# Mutating a nanobody against a Lentisphaerota cupin domain protein

A loop tyrosine stands out at this site on a cupin domain protein from Lentisphaerota, offering a binder an aromatic ring, a hydroxyl and accessible backbone. Every structure and change in binding described here came from calculation, without experimental confirmation.

Target sequence: MLKKSTESRLEVRNNVRGGSGDAAFHHIWSKGTELNPNMRLCARIVLEPGCSIGYHIHEKEDEIYYILSGTAETGDNGEVRVLHPGDSTLTRSGEGHSILCKGPEKLEILAVIVAYS

Starting nanobody (VHH): QVQLVESVGGLVQPGDSLRLSCAASGPNFGSYTIAWFRQVPGKEREFVSHIDVNGKTNYADSVEGRFTISRDSAKRTVYLQMNTLAPEDTAAYYCAAVYLGISRNVKEKYYHSWGQGTLVTVSS

Modelled complex:
Amino acid sequence: MLKKSTESRLEVRNNVRGGSGDAAFHHIWSKGTELNPNMRLCARIVLEPGCSIGYHIHEKEDEIYYILSGTAETGDNGEVRVLHPGDSTLTRSGEGHSILCKGPEKLEILAVIVAYS
Amino acid sequence: QVQLVESVGGLVQPGDSLRLSCAASGPNFGSYTIAWFRQVPGKEREFVSHIDVNGKTNYADSVEGRFTISRDSAKRTVYLQMNTLAPEDTAAYYCAAVYLGISRNVKEKYYHSWGQGTLVTVSS
């Protein structure tokens, strides 16, 4: 299967996980229709400066953030770190994370969630 | 890493008011959800209140209507105004923080930075 970037499904969510502002989810492949049932997310997420996804804990799943562009500030199990394009985080079952667009440029991340069987 | 210091608590009478403060130092104060927890000896810490990064507040049922949490960003301080205090409010009060926390973070496991605690005693 092939998808052009202009064919991604856009979902704008406010206060994701209690974070600030909006997050634009450009679903590369849609859960429930295109993805294997264990793949719960495969999206390019766009955050404007000062917008964030709030701290949350994953259960029985992994989440990867891969920084495509912009500067992120992440909370990773209580440790605050700055991420640049090419950097990534892996959050596993029982672990938590958050992510903020530092600015001045928008933040674009690839987000993938894989559930444990 | 944010560091938290609670104000001195006190001994008060039933029906009295007391205000606690939590002074924060370190980077990124505005990006932290700040909470108050309390602990009676021999029991687990229980959630009292928090104020999140969006300024939204949340309260335990036992204190709602009597306690008010607020934030002063210029002073890098969070306050807990405790009105109509009763003997059941006697506890060690702890200030806690989580980076970019959500309004549903009411359990102590979500909070990574903690103050040393301050004792509030309500006597008859």

Numbering runs sequentially along each chain rather than following an antibody scheme. Initially, the binder's CDR3 surrounded that tyrosine, target Tyr55, and reached both a neighboring strand surface and the loop around target Gly18. The starting sequence was the first running best.

## Ile102→Met

Ile102→Met was predicted to be tolerated, with little change in rank. In CDR3, isoleucine had rested against target Arg17, Gly18 and Gly54. The more flexible methionine kept Arg17 but exchanged the glycines for target Tyr55 and His56, apparently an even trade. Isoleucine stayed.

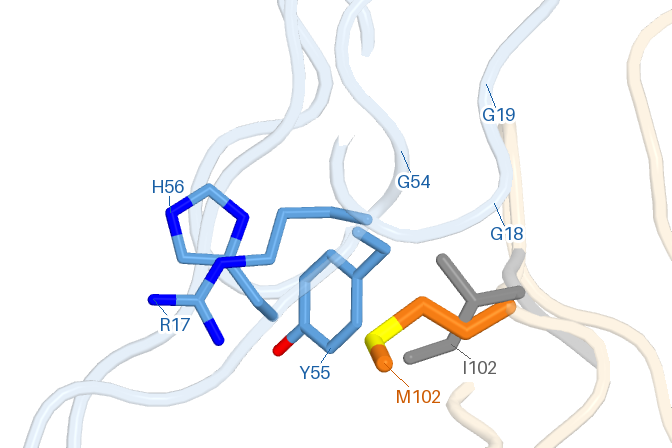
Ile102→Met near target Arg17, Gly18, Gly54, Tyr55 and His56, with the old side chain gray, the new one orange and target residues blue. The close-ups each come from a single predicted structure, whose polar contacts are dashed; the text goes by what most predictions agree on, which may be fewer bonds.

## Val98→Ser and Tyr99→Thr

Together, Val98→Ser and Tyr99→Thr ranked far worse. Binder Val98 had leaned on target Tyr55, while Tyr99 lay across target Glu73, Thr74, Gly75 and Val80 and hydrogen-bonded to Glu73. The variant could not be placed reliably. Both small polar replacements offered less packing surface, so either could have been responsible.

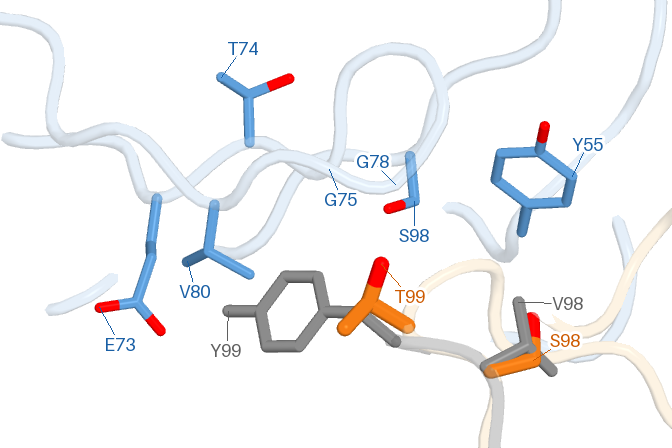
Val98→Ser and Tyr99→Thr, laid onto the earlier pose, near target Tyr55, Glu73 and Val80.

## Asn54→Ser

The calculation disfavored Asn54→Ser. This CDR2 asparagine had hydrogen-bonded to target Ser20. The shorter serine may have been unable to reach, although its binding pose was too uncertain to tell.

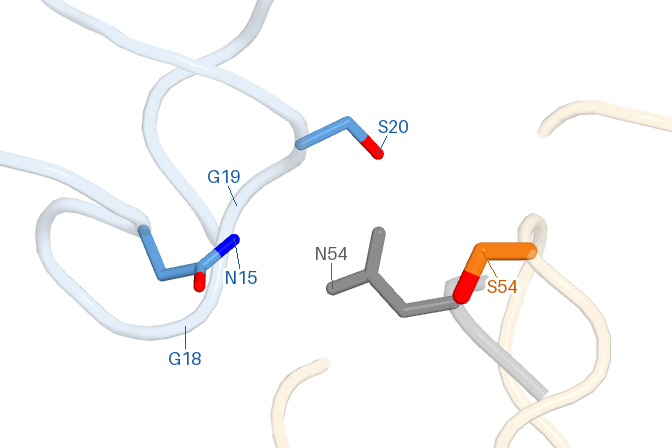
Asn54→Ser beside target Gly18, Gly19 and Ser20.

## Ile102→Gly

Ile102→Gly ranked far better and became the running best. Isoleucine's packing against the target gave way to glancing contact with Arg17 and Gly18, while binder Tyr99 gained a backbone hydrogen bond to target Ser98. Since isoleucine and methionine had fared alike, shedding bulk or freeing the backbone may have let CDR3 settle more comfortably.

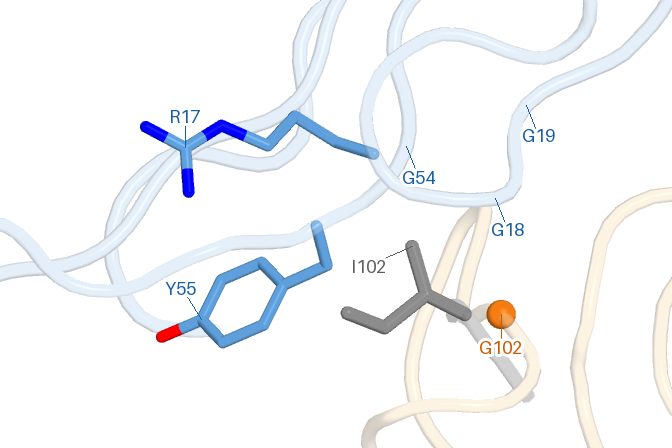
Ile102→Gly near target Arg17, Gly18 and Gly54.

## Val98→Asn and Tyr110→Asn

The design combining Val98→Asn and Tyr110→Asn was expected to be a much weaker binder. Both original CDR3 residues had packed against target Tyr55, and Tyr110 also met target Ile57. No dependable pose emerged. Two polar amides probably suited these nonpolar contacts poorly, though their effects were not separated.

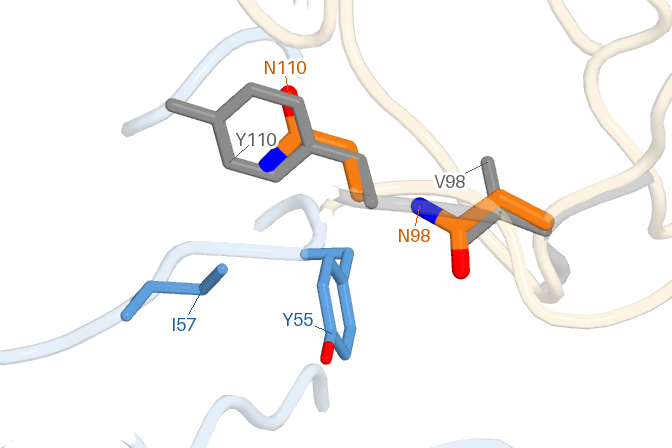
Val98→Asn and Tyr110→Asn beside target Tyr55 and Ile57.

## Leu100→Val

Leu100→Val was predicted to improve binding and was carried forward. The smaller CDR3 residue kept the backbone hydrogen bond with target Tyr55 and the packing on target Ser98 and Leu100, giving up target Ile99. Nearby, binder Ser103 gained a backbone-to-backbone hydrogen bond with target Gly18, and binder Arg104 came to rest on target Arg17. Valine's compact shape and preference for extended backbone may have helped position the loop.

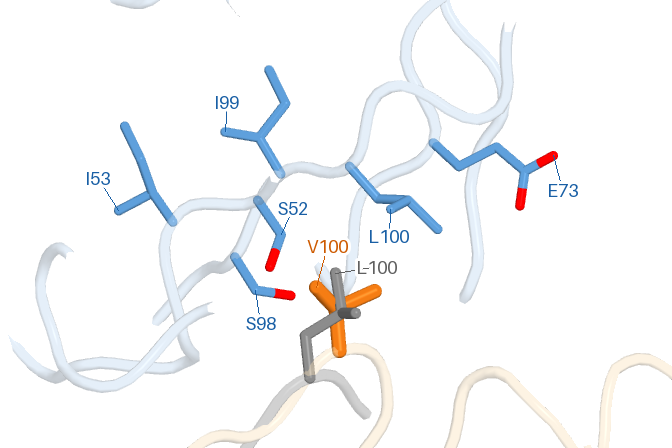
Binder Leu100→Val against target Ser98, Ile99 and Leu100.

## Tyr99→Glu

Tyr99→Glu was predicted to be severely damaging. Tyrosine had covered the target's strand surface and hydrogen-bonded to Glu73 and Ser98; glutamate left no trustworthy pose. Losing the ring while bringing a negative charge toward target Glu73 was a likely explanation.

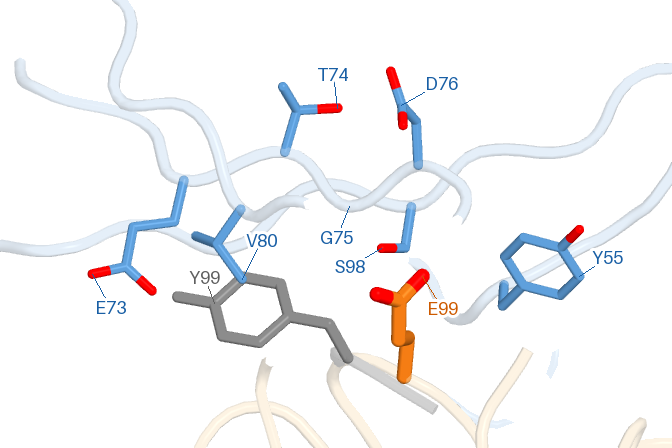
Tyr99→Glu near target Glu73, Thr74, Gly75, Val80 and Ser98.

## Asn105→Arg and Tyr110→Pro

Pairing Asn105→Arg with Tyr110→Pro ranked far worse. In CDR3, Asn105 had hydrogen-bonded to the backbone of target Tyr55, and Tyr110 had covered Tyr55 and Ile57. The new complex could not be modelled with confidence. Arginine might have been too long, or proline might have distorted the loop while removing aromatic packing.

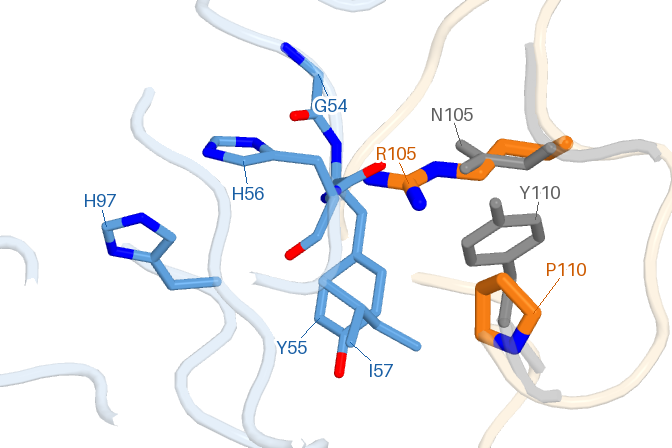
Asn105→Arg and Tyr110→Pro, superimposed on the earlier pose, near target Tyr55 and Ile57.

## Arg104→Tyr

Arg104→Tyr was predicted to impair binding. The CDR3 arginine had lain against target Arg17 despite their like charges. Tyrosine kept that contact and added target Gly18, so the contacts did not explain the decline.

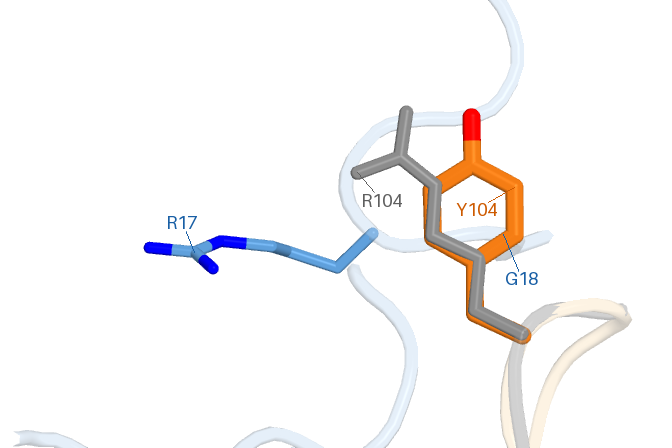
Arg104→Tyr beside target Arg17 and Gly18.

## Asn28→Asp and Ser31→Ala

The CDR1 pair Asn28→Asp and Ser31→Ala ranked worse. Asn28 had grazed target Val80 and Lys102, and Ser31 had grazed target Leu100 and Lys102. Aspartate formed a salt bridge with Lys102, but alanine made no consistent contact, and binder Tyr99 lost its packing on target Gly75. A salt bridge at the interface's edge may have been too little compensation.

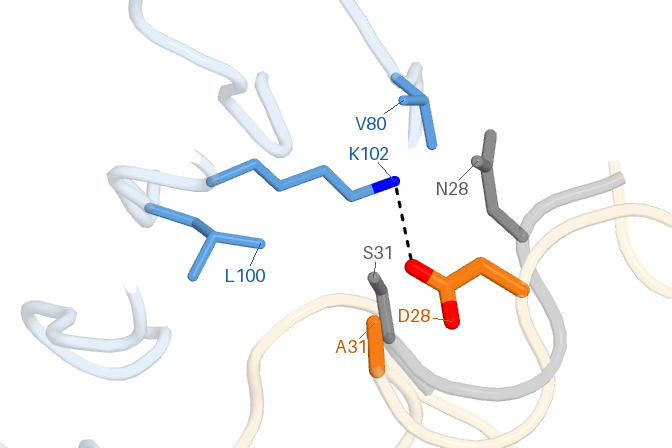
Asn28→Asp and Ser31→Ala near target Val80, Leu100 and Lys102.

## Gly101→Ser

The calculation strongly disfavored Gly101→Ser. This CDR3 glycine had brushed target Gly18, Gly54 and Tyr55; serine brushed only Gly18 and Tyr55. Binder Asn54 gained a hydrogen bond to the backbone of target Gly19, but the Ser103 bond to target Gly18 and the Arg104 packing on target Arg17 disappeared. Even a small side chain seemed to disturb this stretch of loop.

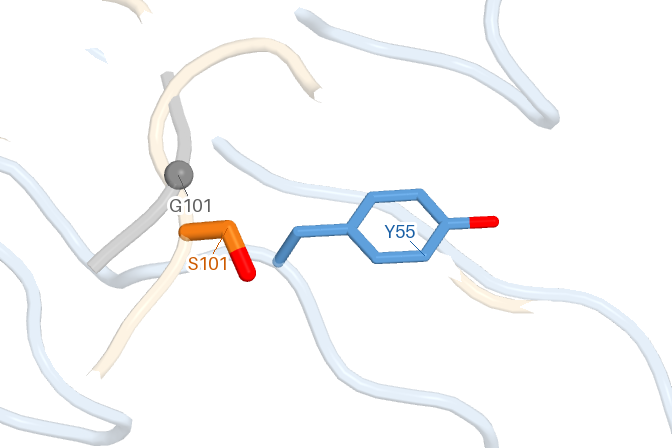
Gly101→Ser beside target Tyr55.

## Tyr99→His and Tyr110→Val

With Tyr99→His and Tyr110→Val, the design was expected to be a weaker binder. Histidine preserved tyrosine's packing and hydrogen-bonded to target Glu73, Ser98 and the Gly75 backbone. Binder Ser31 and Tyr32 also gained contacts with target Glu73 and Val80, respectively. Valine, however, scarcely reached target Tyr55 and Ile57. Binder His112 lost its hydrogen bond to Tyr55 and its packing on target Asn77, and Ser103 lost its bond to target Gly18. These losses may have outweighed the gains, but neither mutation was tested alone.

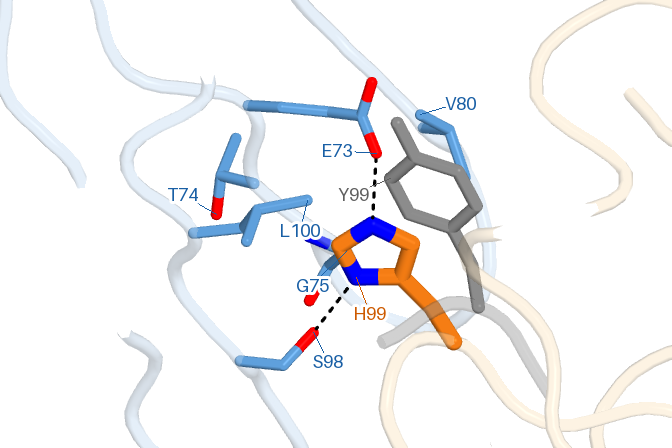
Tyr99→His near target Glu73, Gly75, Val80 and Ser98.

## Ser103→Asp and Lys109→Glu

Ser103→Asp with Lys109→Glu was disfavored by the calculation. In CDR3, aspartate retained serine's backbone hydrogen bond with target Gly18, whereas glutamate only skimmed target Ile57, on which lysine had packed. The shorter hydrocarbon stretch or the added negative charges could have been the cause.

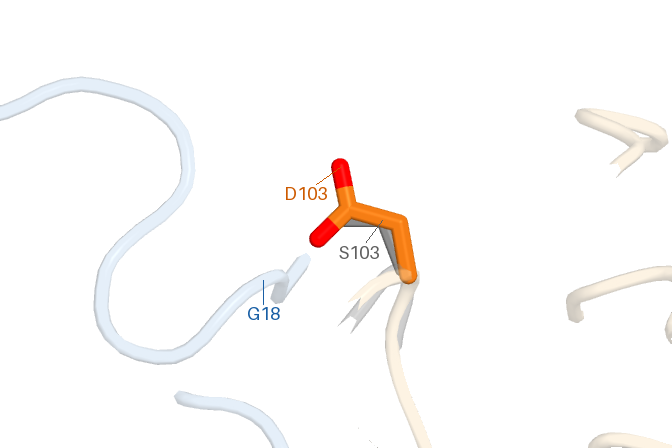
Ser103→Asp beside target Gly18.

## Val53→Phe and Tyr110→Phe

Val53→Phe and Tyr110→Phe were jointly predicted to be advantageous, and both entered the running best. In CDR2, valine had hardly contacted target Ser20, whereas phenylalanine packed against target Leu100. Binder Phe110 maintained the contacts with target Tyr55 and Ile57 without a hydroxyl, and binder Val100 gained a backbone hydrogen bond to target Ser98. Extra hydrophobic coverage plausibly helped, though neither mutation could be credited individually.

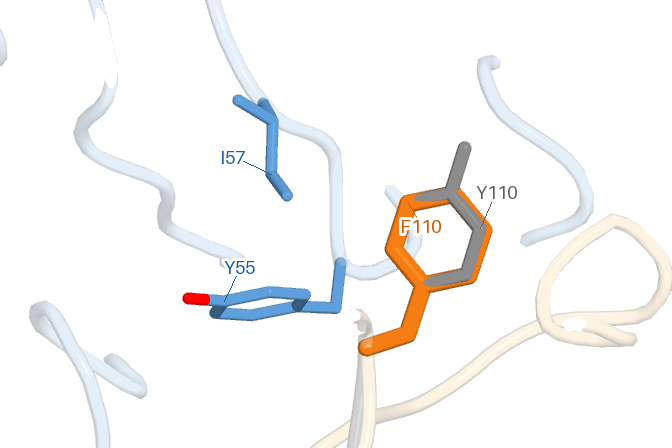
Tyr110→Phe against target Tyr55 and Ile57.

## Asp52→Lys

Asp52→Lys ranked far worse. The CDR2 aspartate had made only faint contact with target Ser20. Lysine hydrogen-bonded to the backbone of target Gly18, and binder Tyr99 gained packing on target Glu73. These gains left the result unexplained, although reversing a charge near the loop bearing target Arg17 might have been costly.

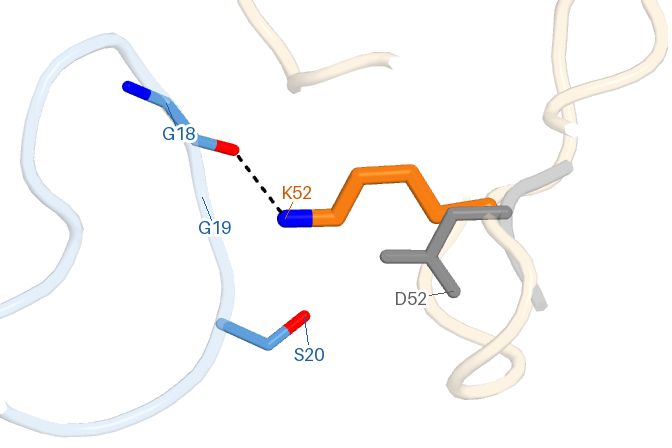
Asp52→Lys near target Gly18, Gly19 and Ser20.

## The resulting design and the target's preferences

The best design carried Val53→Phe, Leu100→Val, Ile102→Gly and Tyr110→Phe. It ranked far better than the start, and its interface was predicted with confidence.

Final sequence: QVQLVESVGGLVQPGDSLRLSCAASGPNFGSYTIAWFRQVPGKEREFVSHIDFNGKTNYADSVEGRFTISRDSAKRTVYLQMNTLAPEDTAAYYCAAVYVGGSRNVKEKFYHSWGQGTLVTVSS

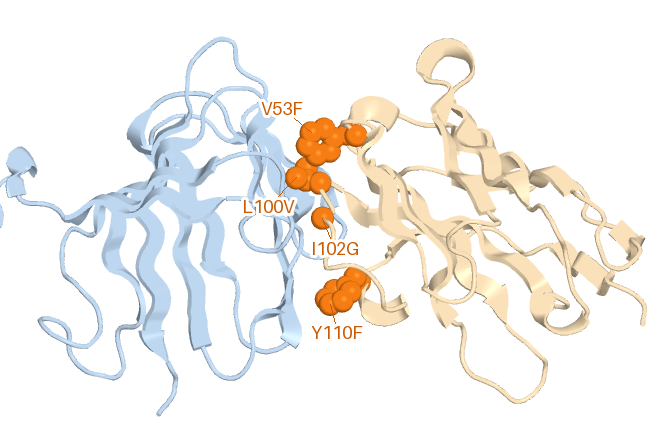
The final complex, with the target pale blue, the binder pale orange and side chains differing from the start shown as orange spheres.

The predictions favored enclosing target Tyr55 with nonpolar Val98 and an aromatic ring at binder position 110, supported by hydrogen bonds from His112, Asn105 and the Val100 backbone. On the target's strands, they favored binder Tyr99 beside Glu73, compact Val100 and, as part of a paired change, Phe53 against Leu100. Toward the target's Arg17–Ser20 loop, they favored glycines at binder positions 101 and 102 and keeping Asp52, Asn54 and Arg104.

The calculations argued against side chains at binder position 101, bulk at 102, negative charge at 99 and lysine at 52. Paired mutations also cautioned against polar replacements at 98 and losing the ring at 110. An added hydrogen bond or salt bridge did not by itself ensure a better rank.